Target, superoxide dismutase: MKILCLDRPLPGATLEKYQPHLLDEVRHTWQAYKNGVVRDIYFRQDRPGVAIFLECASTDEALKALADLPLVKAGLLEFEAIPLGPFVNWELLFAPTNR

Starting antibody Fv, numbered sequentially along each chain: VH: QVQLVQSGAEVKKPGASVKVSCKGSGYIFLFYSIHWVRQAPGQRLEWIGEIRNASGETKYNQKFKGRVTLTVDISASTAYMELSSLRSEDTAVYYCARMFVGWIRALDIWGQGTLVTVSS VL: DVVMTQSPLSLPVTPGEPASISCRSSQSLLYDEGQNGLNWYLQKPGQSPQLLIYGASTRYSGVPDRFSGSGSGTDFTLKISRVEAEDVGVYYCMQTYQLPYTFGQGTKVEIK

Modelled complex:
């Protein structure tokens, strides 16, 4: 199941607190990408933050996988998990036309 | 210590180009973008554009469209701003400043500024 | 472009007295997750701008407690609880909500 995960900063998050974790955050994200758990990751252009696409069985499993990230462990970020399915309306291109 | 050191003052004629450098030290250069901001005498600060140090991706203020080029030399931890077709109203102090990529949008460290004088 | 409007533009102060600077944006700077794309800078005479407050209310490292930021959406305030001689200069608000990033006109704070 594809899961869209969107971050937000937690109360008390500051530049000084983020900075020590940056390299380890990238390293953990890379391992999750190599392992196929993270499918894609993007910086959002409409506001500060990331959008991460995960492949997991549930939103609970997605949030559990993201809990290993240094910024989450440090209490600086949390994630919202949004379960996604295929755009089933593509099937309409192949549906019978006698309605 | 974290710092941004800019190249020295420049005097240019109208129609010329200027290239200002901004060398970063004391931090992981690739985790930041470099922004360029100018201040004409007695005027407010004006944002020119940004470059993401890791990717070279740029965003420009449309006011400078076609006249400004931002580049980065990753191996030298140095960003550059080139402004072409100079006019007298381009006389200003040009600052570089860094912004952490992704989570907080704040220009936390600024260069010392570079005075560019365009005299006819 | 987002227009940033500061008031007052000139603020003569007596040392030890409070000071207050207003910043208004032409549109909301509030992100959906509750942060504001609004920062405050001080430019001391002959110096580069220095960051004071980011996210409307978060003090940058090393900035004295006498500086505080408040507000949300379109209306923001920078307060100095007790002005000191070293606080003179021009104060700018800056929005980072949308491109191009824009600054207020500046508020010149001077000792009278």
């Amino acid at each position: 199941m594809k899961i869209l995960c969107l971050d937000r900063p937690l109360p008390g998050a500051t530049l000084e607190k983020y900075q020590p974790h940056l390299l380890d955050e990238v390293r953990h994200t890379w391992q999750a990408y190599k392992n196929g758990v993270v499918r894609d990751i993007y910086f959002r252009q409409d506001r500060p933050g990331v959008a991460i696409f995960l492949e997991c069985a549930s939103t609970d499993e997605a949030l559990k996988a993201l809990a290993d990230l240094p910024l989450v462990k440090a209490g600086l970020l949390e994630f919202e998990a949004i379960p996604l399915g295929p755009f089933v309306n593509w099937e309409l291109l192949f549906a019978p036309t006698n309605r | 210590q974290v710092q941004l050191v800019q190249s020295g003052a420049e005097v240019k004629k109208p129609g010329a180009s200027v290239k200002v450098s901004c060398k970063g030290s004391g931090y992981i250069f690739l985790f930041y973008s470099i922004h360029w901001v100018r201040q004409a005498p007695g005027q407010r600060l004006e944002w020119i554009g940004e470059i993401r140090n890791a990717s070279g991706e740029t965003k420009y203020n449309q006011k400078f469209k076609g006249r400004v080029t931002l580049t980065v030399d990753i191996s030298a931890s140095t960003a550059y701003m080139e402004l072409s077709s100079l006019r007298s109203e381009d006389t200003a102090v040009y600052y570089c400043a860094r912004m952490f990529v992704g989570w907080i949008r704040a220009l936390d460290i600024w260069g010392q500024g570079t005075l560019v004088t365009v005299s006819s | 472009d987002v227009v940033m409007t500061q008031s007052p533009l000139s603020l003569p102060v007596t040392p030890g007295e409070p000071a207050s600077i207003s910043c208004r944006s032409s549109q909301s700077l509030l992100y959906d997750e509750g942060q504001n794309g609004l920062n405050w800078y001080l430019q001391k005479p002959g110096q580069s701008p220095q960051l004071l407050i980011y996210g409307a209310s978060t003090r940058y490292s090393g900035v004295p407690d006498r500086f505080s930021g408040s507000g949300s959406g379109t209306d923001f305030t920078l307060k100095i609880s007790r002005v000191e001689a070293e606080d003179v200069g021009v104060y700018y608000c800056m929005q980072t909500y949308q491109l191009p990033y824009t600054f207020g006109q500046g508020t010149k704070v001077e000792i009278k």

All structures and outcomes here are computed predictions, not laboratory measurements.

## Light-chain Tyr54Phe

The light-chain Tyr54Phe substitution seems to hurt predicted binding severely. In the starting design, this framework tyrosine rests against target Thr14 and Leu15 and hydrogen-bonds to the Leu15 backbone. Phenylalanine lacks the hydroxyl, suggesting that the bond matters, although the candidate yields no reliable structure to confirm this.

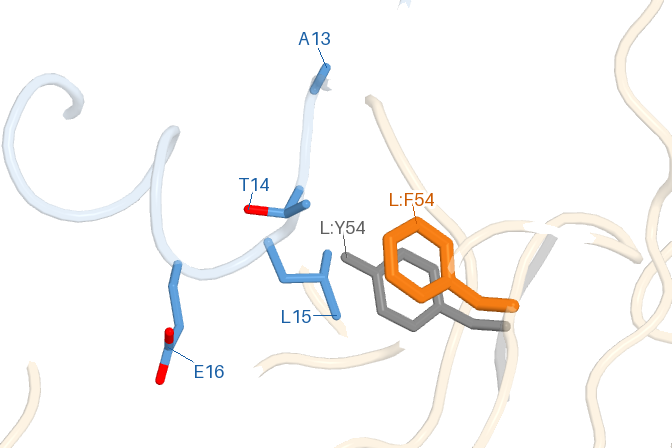
Light-chain Tyr54Phe near target Thr14 and Leu15, with the old side chain gray, the new one orange and target residues blue. Only one of the repeated predictions is pictured each time, with dashes for its possible hydrogen bonds; some don't hold up in repeat predictions, and the text doesn't count them.

## Heavy-chain Arg105Ile

With heavy-chain Arg105Ile, the antibody is predicted to bind much like the running best, which remains the starting design. This CDR-H3 arginine lies against target Arg47 and Pro48, whereas isoleucine keeps only Pro48. Removing a positive charge beside target Arg47 may offset the lost packing.

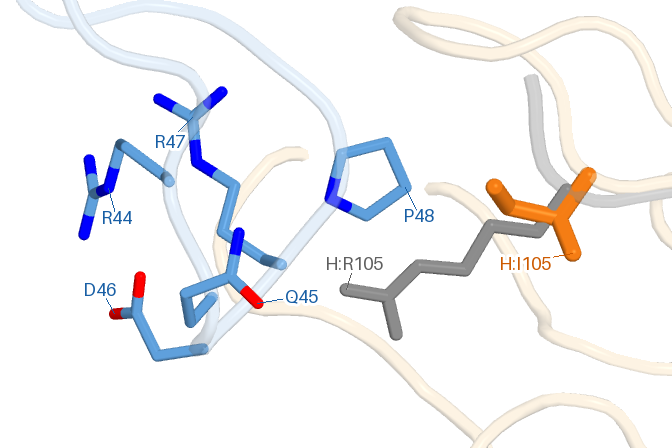
Heavy-chain Arg105Ile beside target Arg47 and Pro48.

## Heavy-chain Asp108Gln

Computed against the running best, heavy-chain Asp108Gln is negative for binding. The CDR-H3 aspartate only grazes target Leu15 and Gln19, and the candidate cannot be placed reliably on the target, so the contacts leave the loss unexplained.

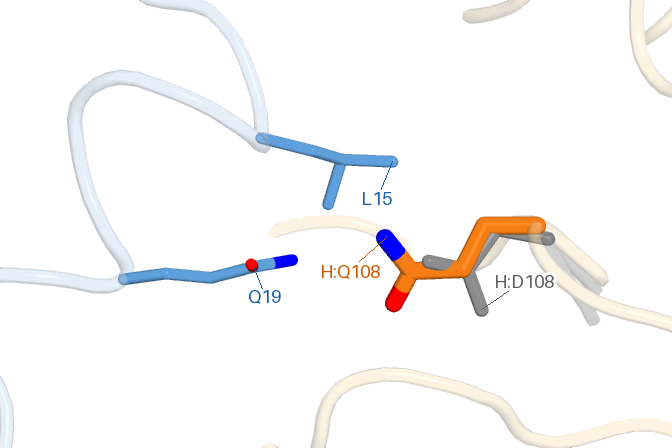
Heavy-chain Asp108Gln near target Leu15 and Gln19.

## Heavy-chain Arg105Trp

Heavy-chain Arg105Trp appears to help predicted binding greatly, and this candidate becomes the running best. Tryptophan keeps the packing against target Arg47 and Pro48 and extends it to Gln45 and Asp46. Its broad, uncharged ring system probably covers this target loop better than arginine or isoleucine can.

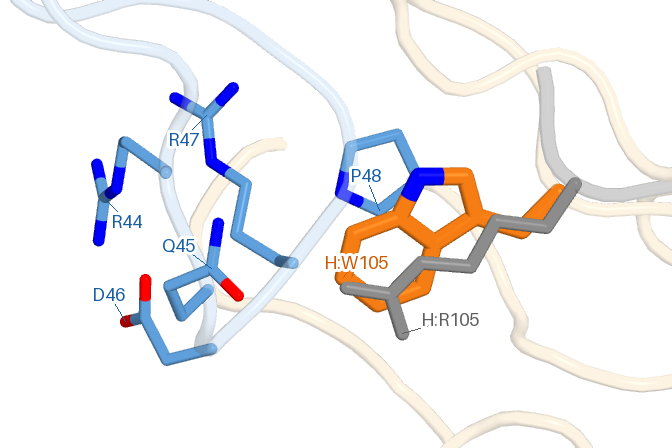
Heavy-chain Arg105Trp along the target loop from Arg44 to Pro48.

## Heavy-chain Trp105Phe

Swapping in heavy-chain Trp105Phe gives a weaker predicted binder. Phenylalanine still meets target Arg47 and Pro48 but not Gln45 or Asp46, and heavy-chain Trp103 loses its hydrogen bond to target Asp7. Aromatic character alone seems insufficient without tryptophan's reach.

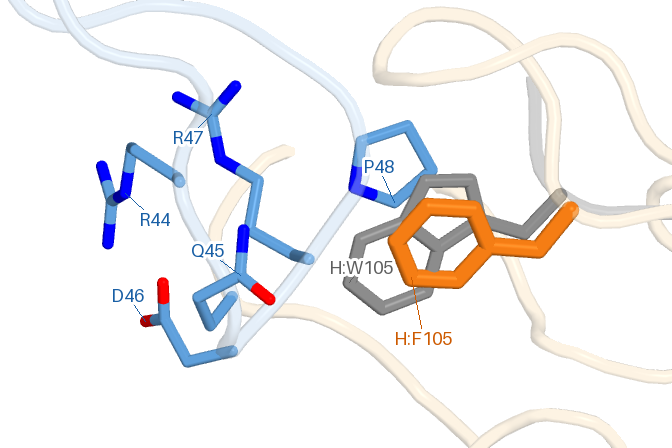
Heavy-chain Trp105Phe beside target Gln45, Asp46, Arg47 and Pro48.

## Heavy-chain Gly102Asp

For heavy-chain Gly102Asp, the computed effect on binding is negative. The glycine's backbone hydrogen bond to target Gly49 disappears, and the aspartate, while touching target Phe43, sits close to target Asp7. Repulsion between the carboxylates and the loss of glycine's compact fit may both contribute.

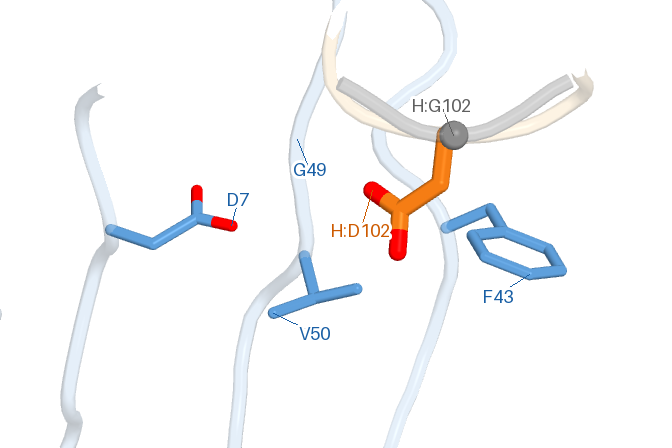
Heavy-chain Gly102Asp among target Asp7, Phe43, Gly49 and Val50.

## Light-chain Gln35Tyr

The light-chain Gln35Tyr substitution is predicted to hurt binding badly. This CDR-L1 position shifts from target Pro9 to Pro48. Distant contacts also change, with heavy-chain Lys59 losing its hydrogen bond to target Gln45 and heavy-chain Phe31 leaving target Leu22. The larger ring may alter how the whole antibody sits.

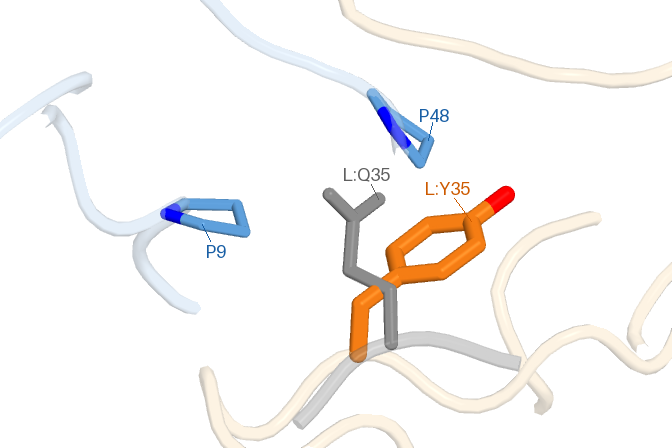
Light-chain Gln35Tyr with target Pro9 and Pro48.

## Light-chain Tyr54Trp

With light-chain Tyr54Trp, the antibody ends up a much weaker predicted binder. Tryptophan lies against target Ala13 and Thr14, giving up both the packing and the backbone hydrogen bond at target Leu15. Together with the phenylalanine result, this points to a need for tyrosine's hydroxyl.

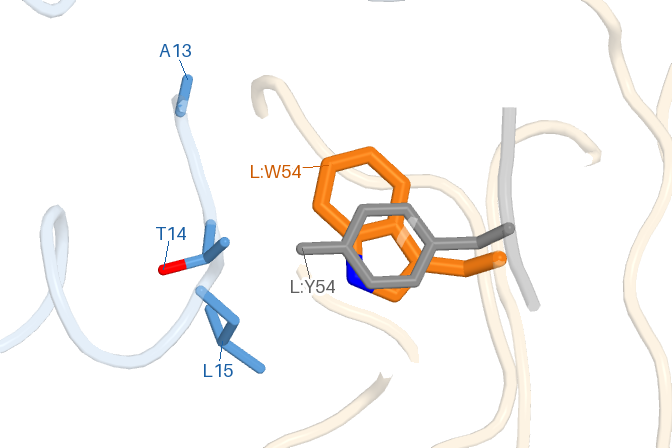
Light-chain Tyr54Trp beside target Ala13, Thr14 and Leu15.

## Heavy-chain Trp105Tyr

Relative to the running best, heavy-chain Trp105Tyr is computed to be unfavorable for binding. Tyrosine retains target Arg47 and Pro48 and adds a hydrogen bond to the Arg47 backbone. That bond apparently does not repay the lost coverage of target Gln45 and Asp46, and tryptophan stays.

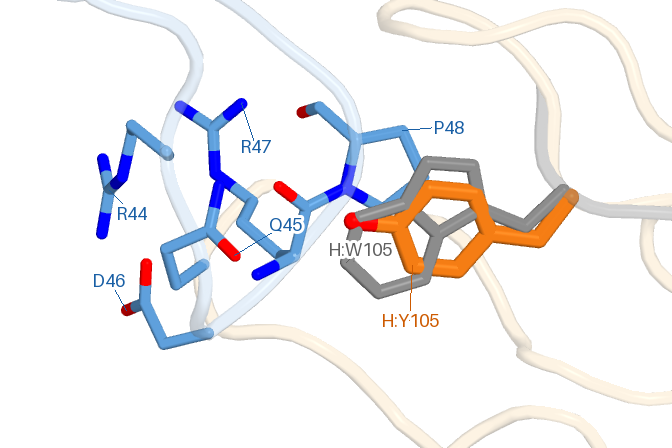
Heavy-chain Trp105Tyr along target Arg44 through Pro48.

## Heavy-chain Trp103Tyr and light-chain Glu33Tyr

Together, heavy-chain Trp103Tyr and light-chain Glu33Tyr seem to help predicted binding, and both are carried forward. Heavy-chain Tyr103 occupies the same largely hydrophobic pocket of target Tyr18, Phe43, Val50, Leu71 and Leu77, without tryptophan's hydrogen bond to target Asp7. Light-chain Tyr33 keeps the glutamate's contact with target Arg47 and adds Arg8 and Pro9, while light-chain Gln35 leaves that proline. The wider packing could explain the gain, but neither substitution is tested alone.

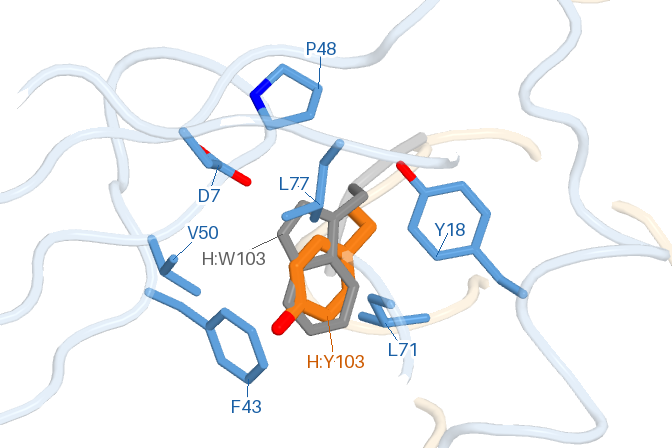
Heavy-chain Trp103Tyr among target Asp7, Tyr18, Phe43, Val50, Leu71 and Leu77.

## Heavy-chain Arg98Tyr

Introducing heavy-chain Arg98Tyr leaves a far weaker predicted binder. The arginine only brushes target Gln19, and tyrosine makes no persistent target contact. Direct contacts do not account for so large a loss, though the arginine may support CDR-H3 from its base.

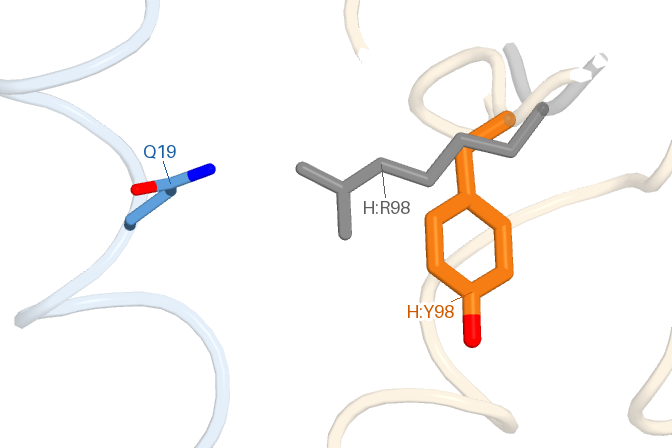
Heavy-chain Arg98Tyr near target Gln19.

## Light-chain Asp32Phe

Modelled against the running best, light-chain Asp32Phe is negative for binding. A salt bridge to target Arg47 gives way to a glancing contact, and neighboring light-chain Tyr33 loses its packing against target Pro9 and Arg47. The negative charge probably helps hold CDR-L1 against this arginine.

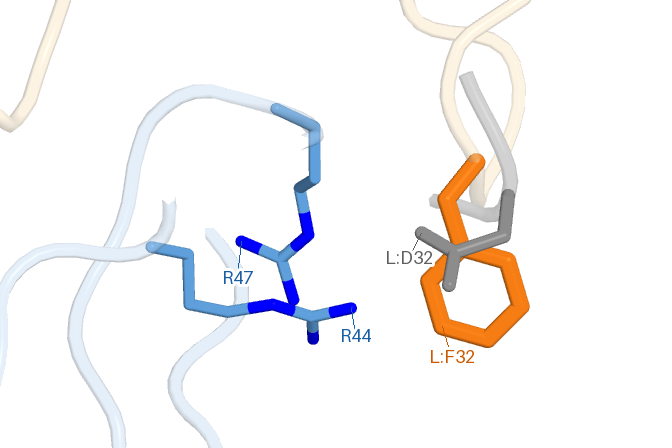
Light-chain Asp32Phe near target Arg44 and Arg47.

## Heavy-chain Val101Met and Trp105Met

The heavy-chain pair Val101Met and Trp105Met appears to hurt predicted binding sharply. Heavy-chain Met101 meets target Phe43 as valine does, but heavy-chain Met105 retains only Pro48 of the target stretch from Gln45 to Pro48. That lost coverage is a plausible cause, although the two effects cannot be separated.

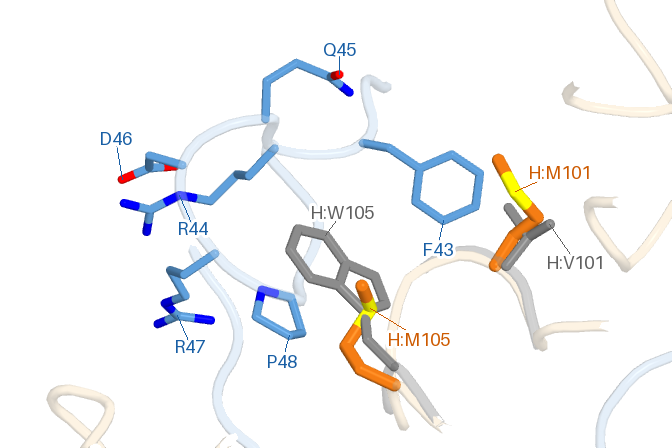
Heavy-chain Val101Met and Trp105Met beside target Phe43 through Pro48.

## Light-chain Asp32Trp and Tyr33Gln

Swapping in light-chain Asp32Trp and Tyr33Gln produces a weaker predicted binder. Tryptophan touches target Arg8 but cannot form the salt bridge to Arg47, while glutamine gives up tyrosine's contacts with target Arg8, Pro9 and Arg47. Either loss could be responsible.

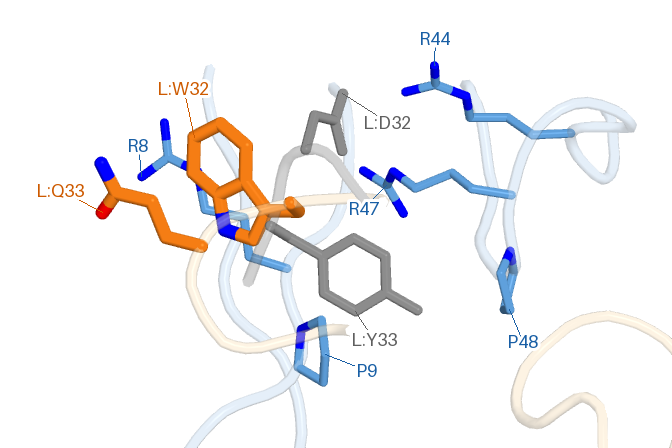
Light-chain Asp32Trp and Tyr33Gln near target Arg8, Pro9 and Arg47.

## Heavy-chain Phe100Val

The computed outcome of heavy-chain Phe100Val is positive for binding, making this candidate the running best. Phenylalanine contacts target Leu15, Tyr18 and Leu22, whereas valine keeps only Leu15. Heavy-chain Tyr103 now reaches target Leu22 and releases Leu77. The smaller side chain may let CDR-H3 settle more comfortably against the target's helical residues, despite touching less itself.

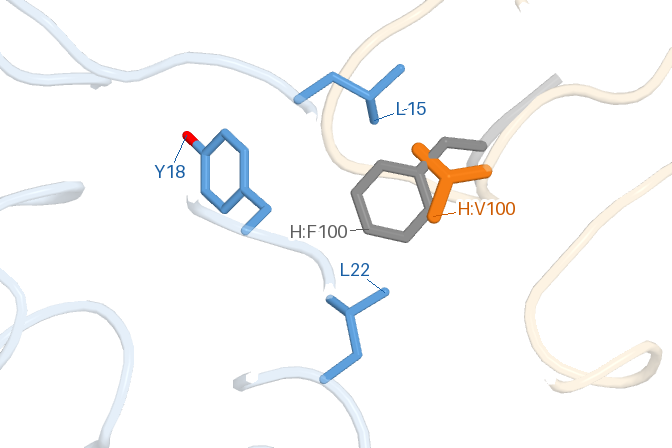
Heavy-chain Phe100Val beside target Leu15, Tyr18 and Leu22.

## Heavy-chain Gly102Asp in the Val100 background

Applied to the updated running best, heavy-chain Gly102Asp again seems to hurt predicted binding. This time the backbone hydrogen bond to target Gly49 survives, so its loss cannot explain both results. Aspartate again touches target Phe43, while heavy-chain Tyr103 loses target Phe43 and Val50. The neighboring aromatic residue thus leaves Val50 in both backgrounds, suggesting that aspartate crowds the pocket.

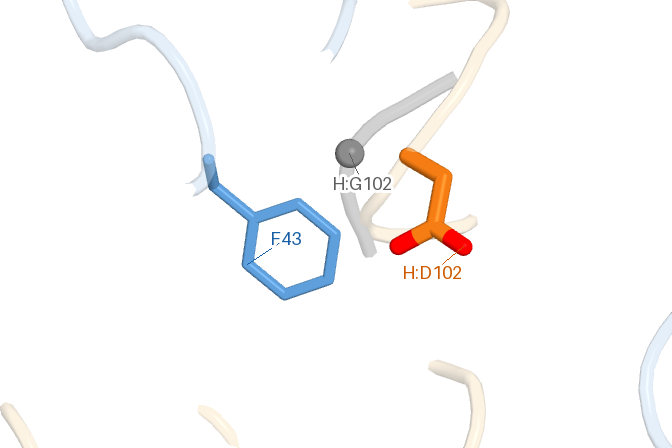
Heavy-chain Gly102Asp next to target Phe43.

## Heavy-chain Ala106Val

With heavy-chain Ala106Val, the antibody ends up a stronger predicted binder and becomes the running best. Alanine has no lasting target contact, and valine only skims target Leu15, but heavy-chain Tyr103 regains target Leu77. The benefit may be indirect, with the branched side chain steadying CDR-H3.

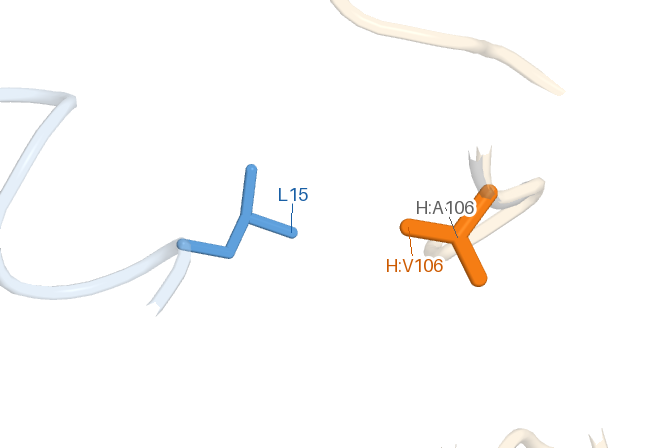
Heavy-chain Ala106Val near target Leu15.

## Heavy-chain Arg52Pro and light-chain Tyr33Thr

Computed against the running best, heavy-chain Arg52Pro with light-chain Tyr33Thr is roughly flat for binding, and neither is kept. Proline removes only a marginal CDR-H2 contact with target Gln45. Threonine preserves the packing against target Pro9 and Arg47, and light-chain Gln35 returns to Pro9. An aromatic ring may therefore be unnecessary at light-chain position 33, unless the two substitutions offset each other.

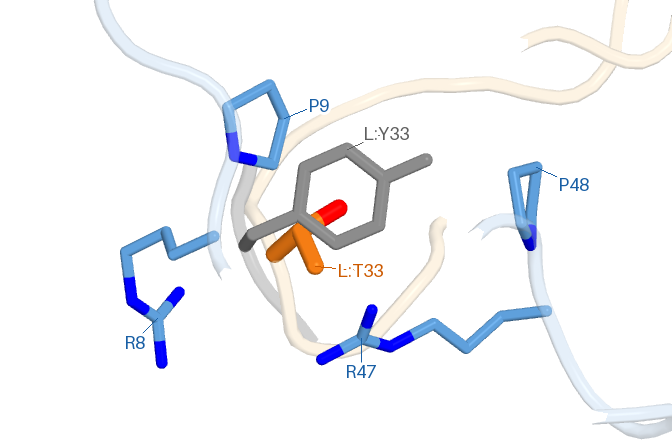
Light-chain Tyr33Thr beside target Arg8, Pro9, Arg47 and Pro48.

## The best design and what the predictions favor

The best design overall carries heavy-chain Phe100Val, Trp103Tyr, Arg105Trp and Ala106Val with light-chain Glu33Tyr. It is predicted to bind far better than the starting design, and its interface is modelled with confidence.

Final sequence: VH: QVQLVQSGAEVKKPGASVKVSCKGSGYIFLFYSIHWVRQAPGQRLEWIGEIRNASGETKYNQKFKGRVTLTVDISASTAYMELSSLRSEDTAVYYCARMVVGYIWVLDIWGQGTLVTVSS VL: DVVMTQSPLSLPVTPGEPASISCRSSQSLLYDYGQNGLNWYLQKPGQSPQLLIYGASTRYSGVPDRFSGSGSGTDFTLKISRVEAEDVGVYYCMQTYQLPYTFGQGTKVEIK

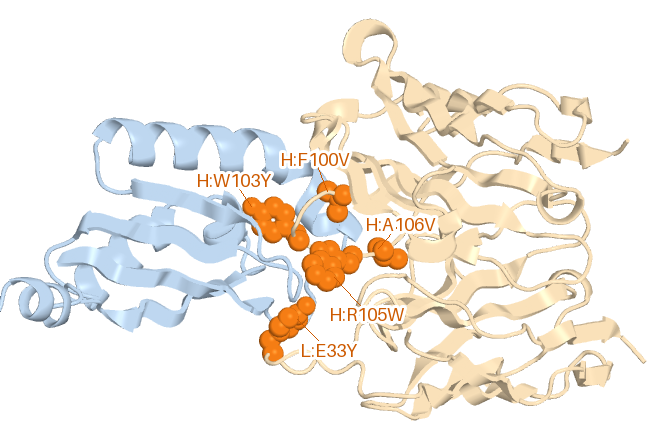
The final complex, with the target pale blue, the antibody pale orange and side chains that differ from the start as orange spheres.

The predictions favor an interface built around heavy-chain CDR-H3. Position 105 does best with tryptophan, which spans target Gln45 to Pro48. Position 103 holds an aromatic ring in the pocket around target Tyr18, Phe43 and Val50, beside a glycine at 102 that bonds to the target Gly49 backbone. Valine is preferred to phenylalanine at heavy-chain 100 and to alanine at 106, both near target Leu15. Heavy-chain Val101 and Ile104 add hydrophobic packing. Outside this loop, heavy-chain Phe31 lies against target Leu22 and Leu23, and heavy-chain Tyr32 and Lys59 hydrogen-bond to target Gln19 and Gln45, respectively, though no candidate varies these three.

On the light chain, the predictions favor specific polar groups: the Tyr54 hydroxyl for the target Leu15 backbone and the Asp32 carboxylate for target Arg47. Light-chain position 33 appears more tolerant, with tyrosine or threonine covering target Pro9 and Arg47.

The predictions disfavor smaller replacements for heavy-chain Trp105, aspartate at heavy-chain 102, tyrosine at light-chain 35, and phenylalanine or tryptophan at light-chain 32 or 54. They also favor retaining heavy-chain Arg98 and Asp108, where the tested substitutions reduce predicted binding even though the residues replaced make little direct contact.